The target is a Cupin 2 conserved barrel domain-containing protein from Chloroflexota.

Target sequence, whose residues carry no prefix: MSARPGLEIFSWNQTGYKPLVFSHDWQVALLNWEPIFDLEKAGQIERHNHTDEVFVLVKGRAVLFCIAPDGEMQVENMLPNVVYNVTKGTWHNLLSTRDATWIIVENRDTHLSDAEYRQLSSSERSYLLSCLPEWIEG

Starting antibody Fv, with heavy (H:) and light (L:) chains each numbered sequentially: VH: EVQLVESGGGLVQPGGSLKLSCAASGFTFSFHSMNWVRQAPGKGLEWVARIYNKANDYDTYYADSVKDRFTISRDDSKNTAYLQMNNLKTEDTAVYYCARGPPRFPEVIDYWGQGTLVTVSS VL: QTVVTQEPSLTVSPGGTVTLTCGSSTGADIRDYFVNWVQQKPGQAPRGLIGSTQIRASGTPARFSGSLLGGKAALTLSGVQPEDEAEYYCLLADYKYAVFGGGTKLTVL

Predicted complex (target, then binder):
């Protein structure tokens, strides 16, 4: 790929997050299931204080959960072909089946320069568990 | 401020053992993968080992040059990573760096310590 | 294991543009790896510049850019400064292993 072709084509078939397309201030990544998206391992959450992050479910089943700066939790049973925009400052993460794939759109450099991490509290985890769709257990 | 401080380097005879420590501060250690990278005097960088975080079952991987002689480990309650080095050889002489991986792509290195020197010599 | 190949040395004038490359000698597809670019100045510890092909680490000057070029990873320095004289390593990493290239010594004349 020594010259820029008129059409660039990318795929990602391994576990986890892979940024693929980079243009000006934004990037597009593919995300596949990773171990923290299993219910028994869920606990880590992240936020981006200066940038939004867009999730589009492509395959599989997924839950997107968010905690707003005021502490309110929203738990979404994601549908394909729906655009979910996590606004700046919002704690979030995913639960999913192991075949899940998303398209991610966000500002460049977000995960190295604008990412903060923490663990769900016991009360946050309990509330999340009370909101889950039936498929998450089976 | 992120800090990674290596210790435990020194002079050791061939066949000997040494345990390195990497004390971490300024970030949530338990979310990150940890690596050891070494640099022999006048040579390039050589990746040695990685240990994943708890969510990834603390999986460990090693370069072929050190497999079965070195063991990477971590203690999240002490914010510390370790490298146990056994059956040391003169070619293991190097500065050993502790290095951190970001949570979203733990295979990559985003921060480096200042290193500790290990000399294996008769 | 994959052998990672970099130019041994490159020279550039101040203000010039230079591109360092990083590739697998076994022909493995570079897109299957995370590519990390690392700078090391004499007597100093390494410093991360670029993670995951094109993403700048915090504090990396805008004149450094990562890309893919002709089946290789590339690090381009535009408007090179004298303080950019250093050794530059690429790291190809996957879930199990990571392999550094031999390093490129960049001289700014």
């Amino acid at each position: 790929m020594s010259a820029r072709p008129g059409l660039e084509i990318f795929s990602w078939n391994q576990t986890g997050y892979k940024p693929l397309v980079f243009s000006h201030d934004w990037q597009v990544a593919l995300l596949n299931w990773e171990p923290i998206f299993d219910l028994e391992k869920a606990g880590q959450i992240e936020r981006h204080n200066h940038t939004d992050e867009v999730f589009v479910l492509v395959k599989g089943r997924a839950v997107l959960f968010c905690i707003a700066p005021d502490g309110e939790m929203q738990v979404e049973n994601m549908l394909p072909n729906v655009v979910y925009n996590v606004t700046k400052g919002t704690w979030h993460n995913l639960l999913s089946t192991r075949d899940a794939t998303w398209i991610i759109v966000e500002n460049r450099d977000t995960h190295l320069s604008d990412a903060e991490y923490r663990q769900l509290s016991s009360s946050e985890r309990s509330y999340l568990l009370s909101c889950l769709p039936e498929w998450i257990e089976g | 401020e992120v800090q990674l401080v290596e210790s435990g380097g020194g002079l050791v005879q061939p066949g000997g053992s040494l345990k390195l420590s990497c004390a971490a501060s300024g970030f949530t250690f338990s979310f990150h993968s940890m690596n050891w990278v070494r640099q022999a005097p006048g040579k390039g960088l050589e990746w040695v080992a990685r240990i994943y975080n708890k969510a990834n079952d603390y999986d460990t991987y090693y370069a072929d040059s050190v497999k079965d002689r070195f063991t990477i480990s971590r203690d999240d309650s002490k914010n510390t990573a370790y490298l146990q080095m056994n059956n040391l050889k003169t070619e293991d002489t190097a500065v050993y760096y502790c290095a951190r991986g970001p949570p979203r792509f733990p295979e990559v290195i985003d921060y480096w310590g200042q290193g500790t020197l290990v000399t294996v010599s008769s | 294991q994959t052998v990672v190949t970099q130019e041994p040395s490159l020279t550039v004038s101040p203000g010039g543009t230079v591109t360092l490359t990083c590739g697998s000698s076994t022909g493995a597809d570079i897109r299957d790896y995370f590519v990390n670019w690392v700078q090391q100045k004499p007597g100093q510890a390494p410093r991360g510049l670029i993670g995951s092909t094109q993403i700048r680490a915090s504090g990396t000057p805008a004149r450094f850019s990562g890309s893919l070029l002709g089946g290789k990873a590339a690090l381009t320095l535009s408007g090179v400064q004298p303080e950019d004289e250093a050794e530059y390593y690429c790291l190809l990493a996957d879930y199990k292993y990571a392999v550094f290239g031999g390093g490129t010594k960049l001289t700014v004349l």

All structures here are computed, so every effect on binding is a prediction and not a measurement.

## Variant 1: L:A57I

The replacement L:A57I in CDR-L2 is expected to enhance affinity over the starting design. Isoleucine, like alanine, only grazes target L112, so its own contacts explain little. Its neighbours change more: L:R56 gains a salt bridge with target D109 and L:S58 settles against target S113, while L:S52 leaves target P19. The larger side chain may help by repositioning the loop. This variant becomes the current lead.

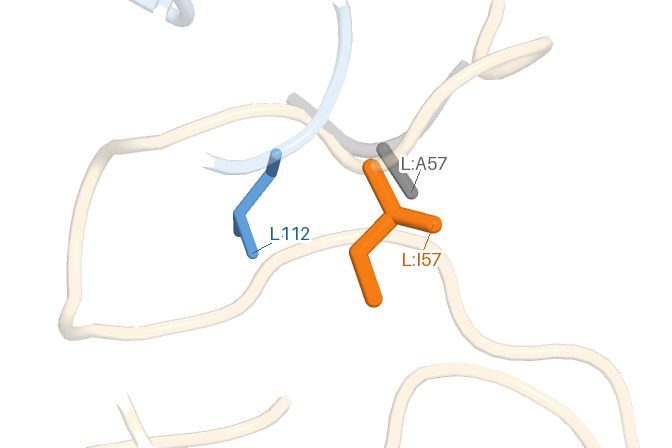
L:A57I beside target L112, with the old side chain in gray, the new one in orange and the target in blue. Dashes in these pictures mark polar contacts in a single prediction; the discussion ignores those that don't recur across predictions.

## Variant 2: H:F31Q

With H:F31Q in CDR-H1, the modelled interface deteriorates sharply. Phenylalanine lies against the target strand residues Q44, Y117, R118 and Q119, whereas glutamine cannot be placed reliably. Although these target residues are polar, their ring and methylene groups offer nonpolar surface, which probably suits a flat aromatic ring better than a flexible amide. The current lead keeps H:F31.

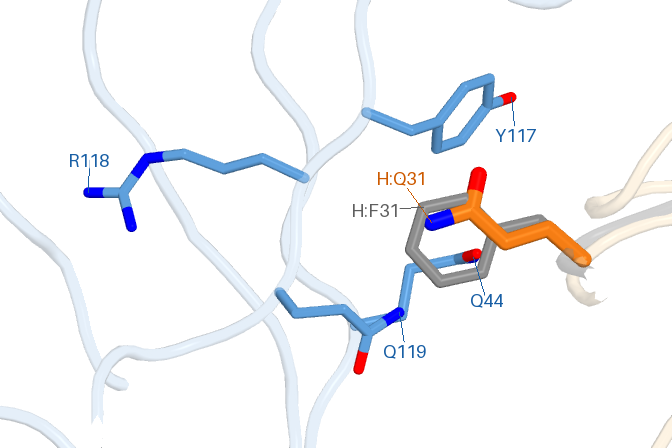
H:F31Q with target Q44, Y117, R118 and Q119.

## Variant 3: H:F105I

H:F105I in CDR-H3 leaves predicted affinity essentially unchanged. Phenylalanine touches target Y17, P19, H111 and L112, and isoleucine retains only Y17 and P19. Elsewhere, H:V108 comes against target L112 and the framework residue L:L69 against target M1. The ring appears dispensable, perhaps because a neighbour covers part of its surface. The replacement is not carried forward.

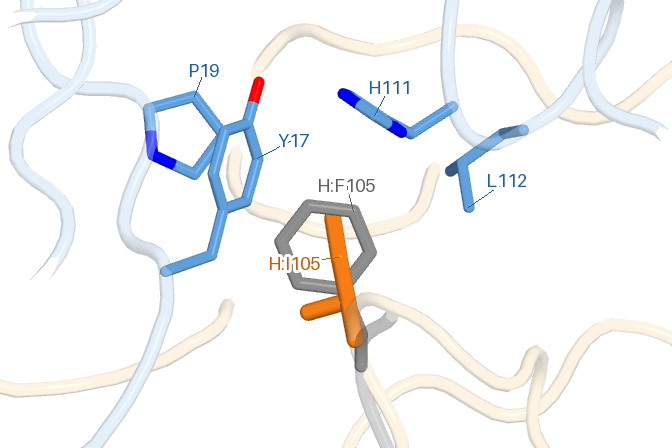
H:F105I among target Y17, P19, H111 and L112.

## Variant 4: H:F105W

At the same position, H:F105W is expected to reduce affinity greatly. Tryptophan keeps contact with target Y17, P19 and H111 and adds a hydrogen bond to the Y17 backbone. It loses target L112, however, and L:R31 loses its backbone hydrogen bond to target K18. The indole may be too bulky to fit without disturbing its surroundings, a cost that a new hydrogen bond need not repay. The current lead stands.

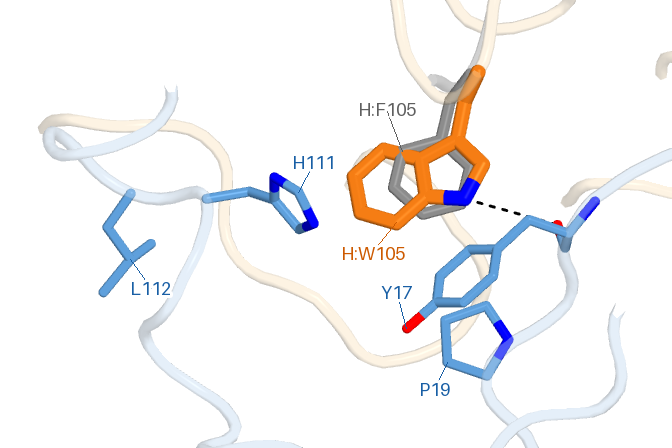
H:F105W among target Y17, P19, H111 and L112.

## Variant 5: L:I55K

The variant carrying L:I55K in CDR-L2 is expected to be a much weaker binder. Isoleucine rests against target P19, F22, D109 and L112, a largely nonpolar patch. The position of lysine is uncertain, so no salt bridge with D109 can be assumed. A long, charged side chain is plausibly hard to accommodate and desolvate here, and the variant is set aside.

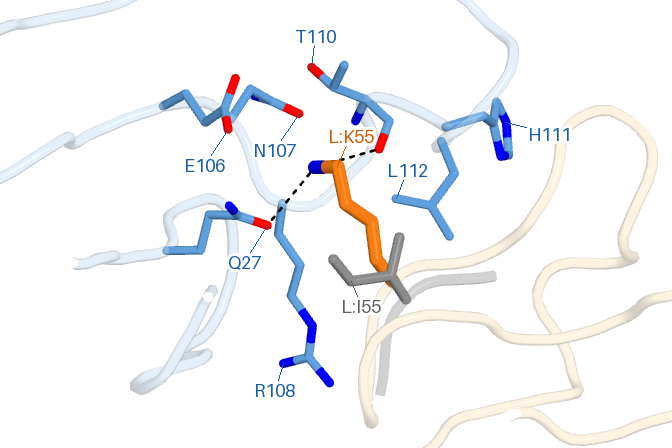
L:I55K with nearby target residues, including Q27, R108, H111 and L112.

## Variant 6: L:Q54P

The modelled interface deteriorates with L:Q54P, also in CDR-L2. Both side chains lie against target F22, so the contacts do not account for the difference. Proline restricts backbone geometry and removes an amide hydrogen, either of which could disfavor the bound shape of the loop. Glutamine stays.

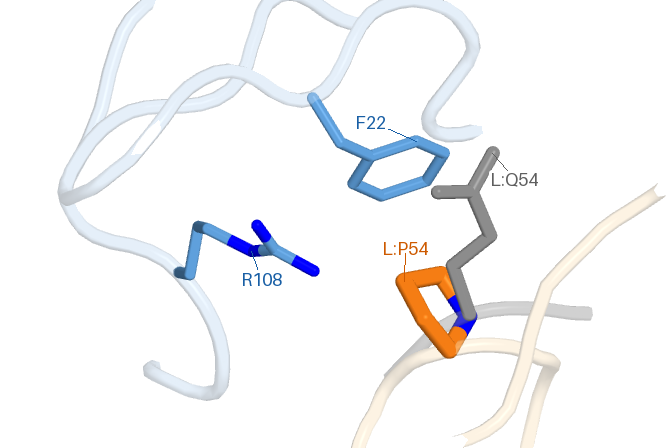
L:Q54P near target F22 and R108.

## Variant 7: H:N56Y

With H:N56Y in CDR-H2, the modelled interface improves. Asparagine scarcely reaches P35, in a helical segment of the target, whereas tyrosine packs against it. Aromatic faces pair well with proline rings, and the longer reach probably turns a marginal contact into a useful one. H:Y56 joins L:I57 in the current lead.

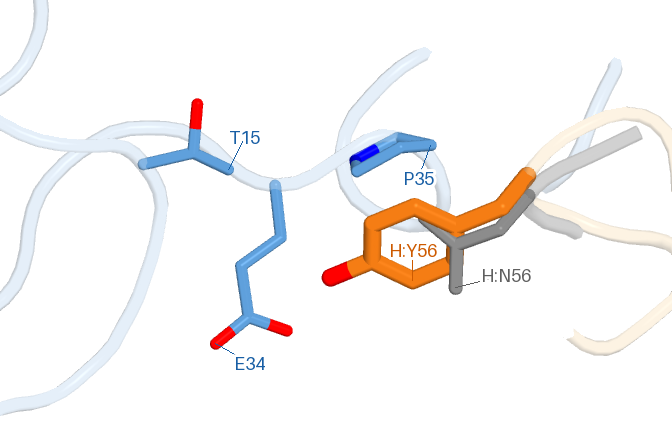
H:N56Y with target T15, E34 and P35.

## Variant 8: H:F31Y and H:D57A

Together, H:F31Y in CDR-H1 and H:D57A in CDR-H2 are expected to reduce affinity. Tyrosine holds target Q44 and Y117 but gives up R118 and Q119. Alanine still touches target K41 but cannot reproduce the aspartate's salt bridge, and the backbone hydrogen bond from H:A55 to that lysine also disappears.

Further away, H:P102 parts from target L112 and L:R31 from the backbone of target I9. New hydrogen bonds, from H:Y56 to target E34 and from L:T53 to target K18, apparently do not compensate. Either replacement could be responsible, and neither is kept.

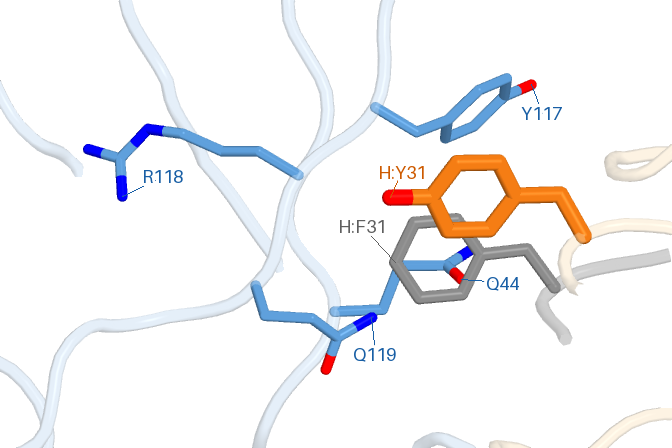
H:F31Y with target Q44, Y117, R118 and Q119.

## Variant 9: L:R31F and L:I55Y

Combining L:R31F in CDR-L1 with L:I55Y in CDR-L2 is expected to give a far weaker binder. L:F31 preserves the contact with target F10 and the backbone hydrogen bond to target K18, but lacks the arginine's hydrogen bond to the target I9 backbone. L:Y55 trades the packing of isoleucine for glancing contacts with target F22, Q27, R108, T110 and H111.

Nearby, L:R56 loses its packing against target D109, and L:S58 separates from target L112 and S113. This suggests that tyrosine displaces CDR-L2, although the effects of the two replacements cannot be separated. The current lead is unchanged.

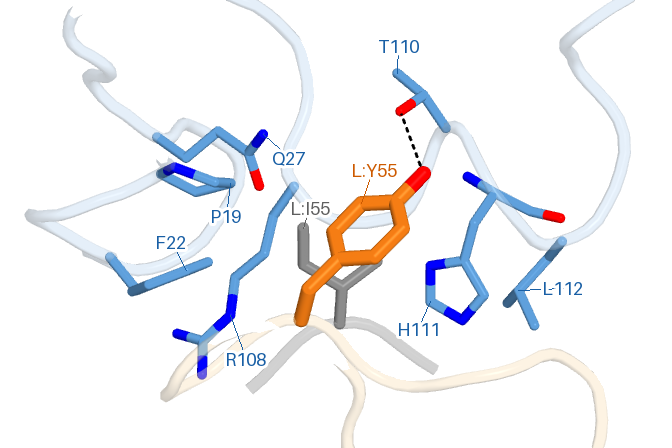
L:I55Y with surrounding target residues, including P19, F22, R108 and L112.

## Variant 10: H:A55I

H:A55I in CDR-H2 is expected to have little effect on affinity. The backbone hydrogen bond to target K41 persists, and isoleucine adds contact with the helical target residues P35 and I36. The extra nonpolar contact brings no evident advantage, so alanine remains.

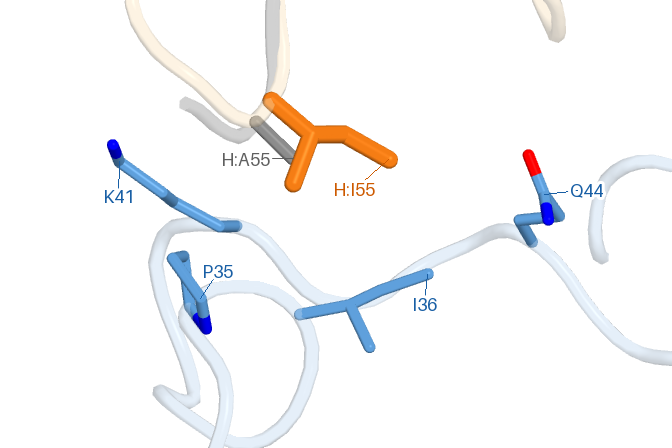
H:A55I near target P35, I36, K41 and Q44.

## Variant 11: L:S58V

The modelled interface is about as favorable with L:S58V in CDR-L2 as without it. Serine and valine both touch target S113 and form a main-chain hydrogen bond with the backbone of target L112. That bond needs no particular side-chain group, which may explain the tolerance. The current lead retains serine.

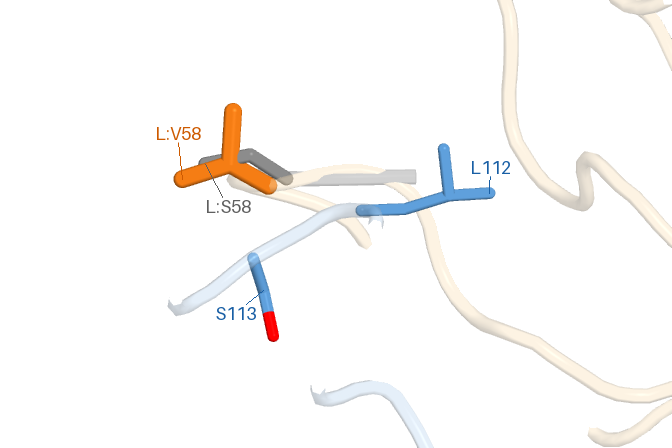
L:S58V beside target L112 and S113.

## Variant 12: L:I55S

The L:I55S variant in CDR-L2 is expected to be a stronger binder. Serine keeps only target L112, giving up P19, F22 and D109. CDR-H3 also changes its contacts: H:P103 gains a backbone hydrogen bond to target Y117, H:R104 moves from target Y17 and H111 to I36, and H:V108 takes over from H:P102 against target L112.

A small residue may let the two proteins settle together more favorably, a reading consistent with the poor results of the lysine and tyrosine variants. L:S55 enters the current lead.

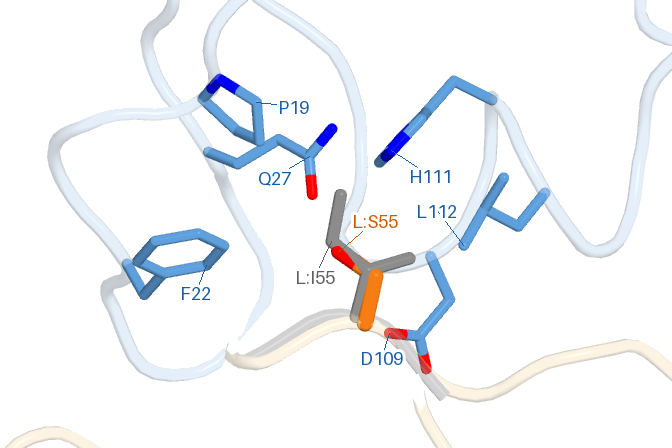
L:I55S with target P19, F22, Q27, D109, H111 and L112.

## Variant 13: H:F105A and L:Y95L

The pairing of H:F105A in CDR-H3 with L:Y95L in CDR-L3 is expected to enhance affinity. Where phenylalanine packs against target Y17, H111 and L112, alanine merely brushes the last two. Leucine loses the tyrosine's hydrogen bond to the target T15 backbone but lies against both Q14 and T15.

H:Y56 also reaches target T15, and L:Q54 gains a backbone hydrogen bond to target R108, while the H:P103 hydrogen bond to target Y117 and the H:R104 contact with target I36 disappear. The result agrees with a dispensable ring at H:105, but neither replacement can be credited alone. Both pass into the current lead.

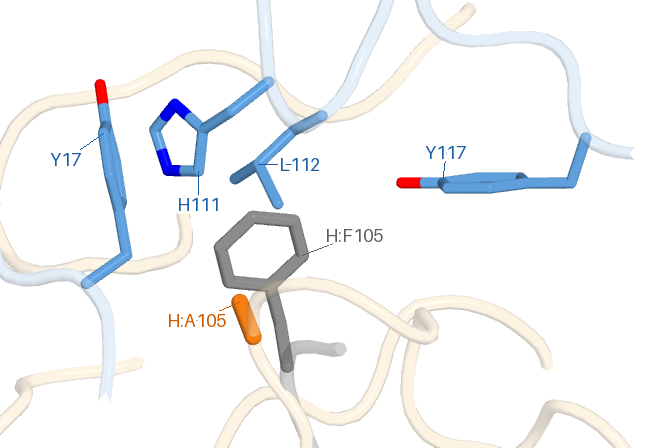
H:F105A with target Y17, H111, L112 and Y117.

## Variant 14: H:P103F

H:P103F in CDR-H3 is expected to yield a weaker binder. Proline touches target Y117, and phenylalanine extends this contact to I36 and Q44, so the result is not explained by lost packing. Proline may be valuable for shaping the loop, or the larger ring may fit only with strain. H:P103 is retained.

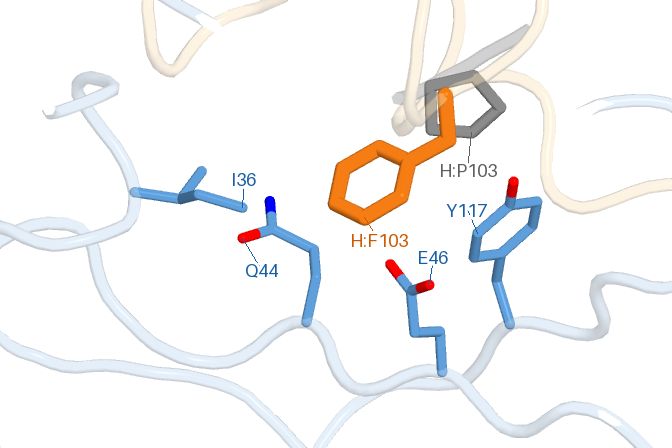
H:P103F among target I36, Q44, E46 and Y117.

## Variant 15: H:F31N and L:S55H

With H:F31N in CDR-H1 and L:S55H in CDR-L2, the modelled interface deteriorates severely. Asparagine only skims target Q44, Y117 and Q119, in the patch that phenylalanine covers. Histidine adds to the serine's contact with target L112, touching D109 and S113 and hydrogen bonding to D109.

Meanwhile H:Y56 loses target T15, H:V108 loses target L112, and L:R31 loses its backbone hydrogen bond to target K18. Earlier variants make both the missing ring at H:31 and the added bulk at L:55 plausible causes. Neither replacement is adopted.

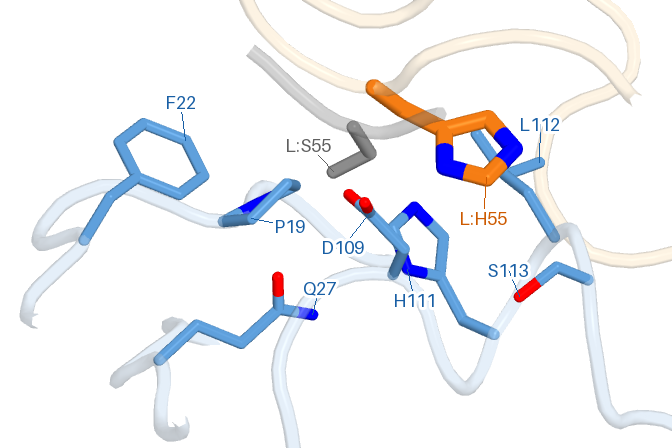
L:S55H with nearby target residues, including D109, L112 and S113.

## What the target favors

The best design is variant 13, which carries H:N56Y, H:F105A, L:I55S, L:A57I and L:Y95L. It is expected to be a much stronger binder than the starting Fv, and its interface is modelled with confidence.

Its sequence: VH: EVQLVESGGGLVQPGGSLKLSCAASGFTFSFHSMNWVRQAPGKGLEWVARIYNKAYDYDTYYADSVKDRFTISRDDSKNTAYLQMNNLKTEDTAVYYCARGPPRAPEVIDYWGQGTLVTVSS VL: QTVVTQEPSLTVSPGGTVTLTCGSSTGADIRDYFVNWVQQKPGQAPRGLIGSTQSRISGTPARFSGSLLGGKAALTLSGVQPEDEAEYYCLLADLKYAVFGGGTKLTVL

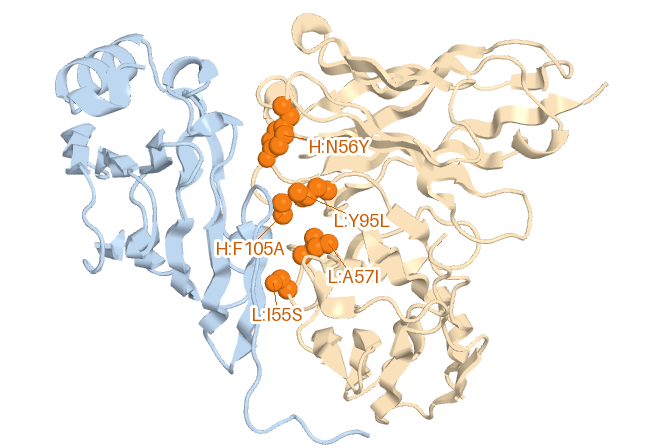
The whole final complex, with the target in pale blue, the binder in pale orange and the side chains that differ from the start as orange spheres.

On the heavy chain, the predictions favor phenylalanine at H:31, against target Q44 and Y117 to Q119, and tyrosine at H:56, against target P35. Proline is preferred to phenylalanine at H:103, beside target Y117. Complementary charges accompany this packing, with H:D57 paired to target K41 and H:R104 to target E34 and E46, although no variant isolates their contributions.

On the light chain, the predictions favor a small serine at L:55 and isoleucine at L:57, on either side of the salt bridge from L:R56 to target D109. CDR-L1 engages target F10, W12 and K18 through L:R31, L:Y33 and L:F34. Leucine at L:95, against target Q14 and T15, is favored in combination with alanine at H:105.

The models argue against polar amides at H:31, tryptophan at H:105, proline at L:54, and lysine or probably any bulky residue at L:55. Larger nonpolar side chains offer no predicted benefit at H:55 or L:58. Overall, they favor well-placed rings and room for the loops to settle over simply adding contacts.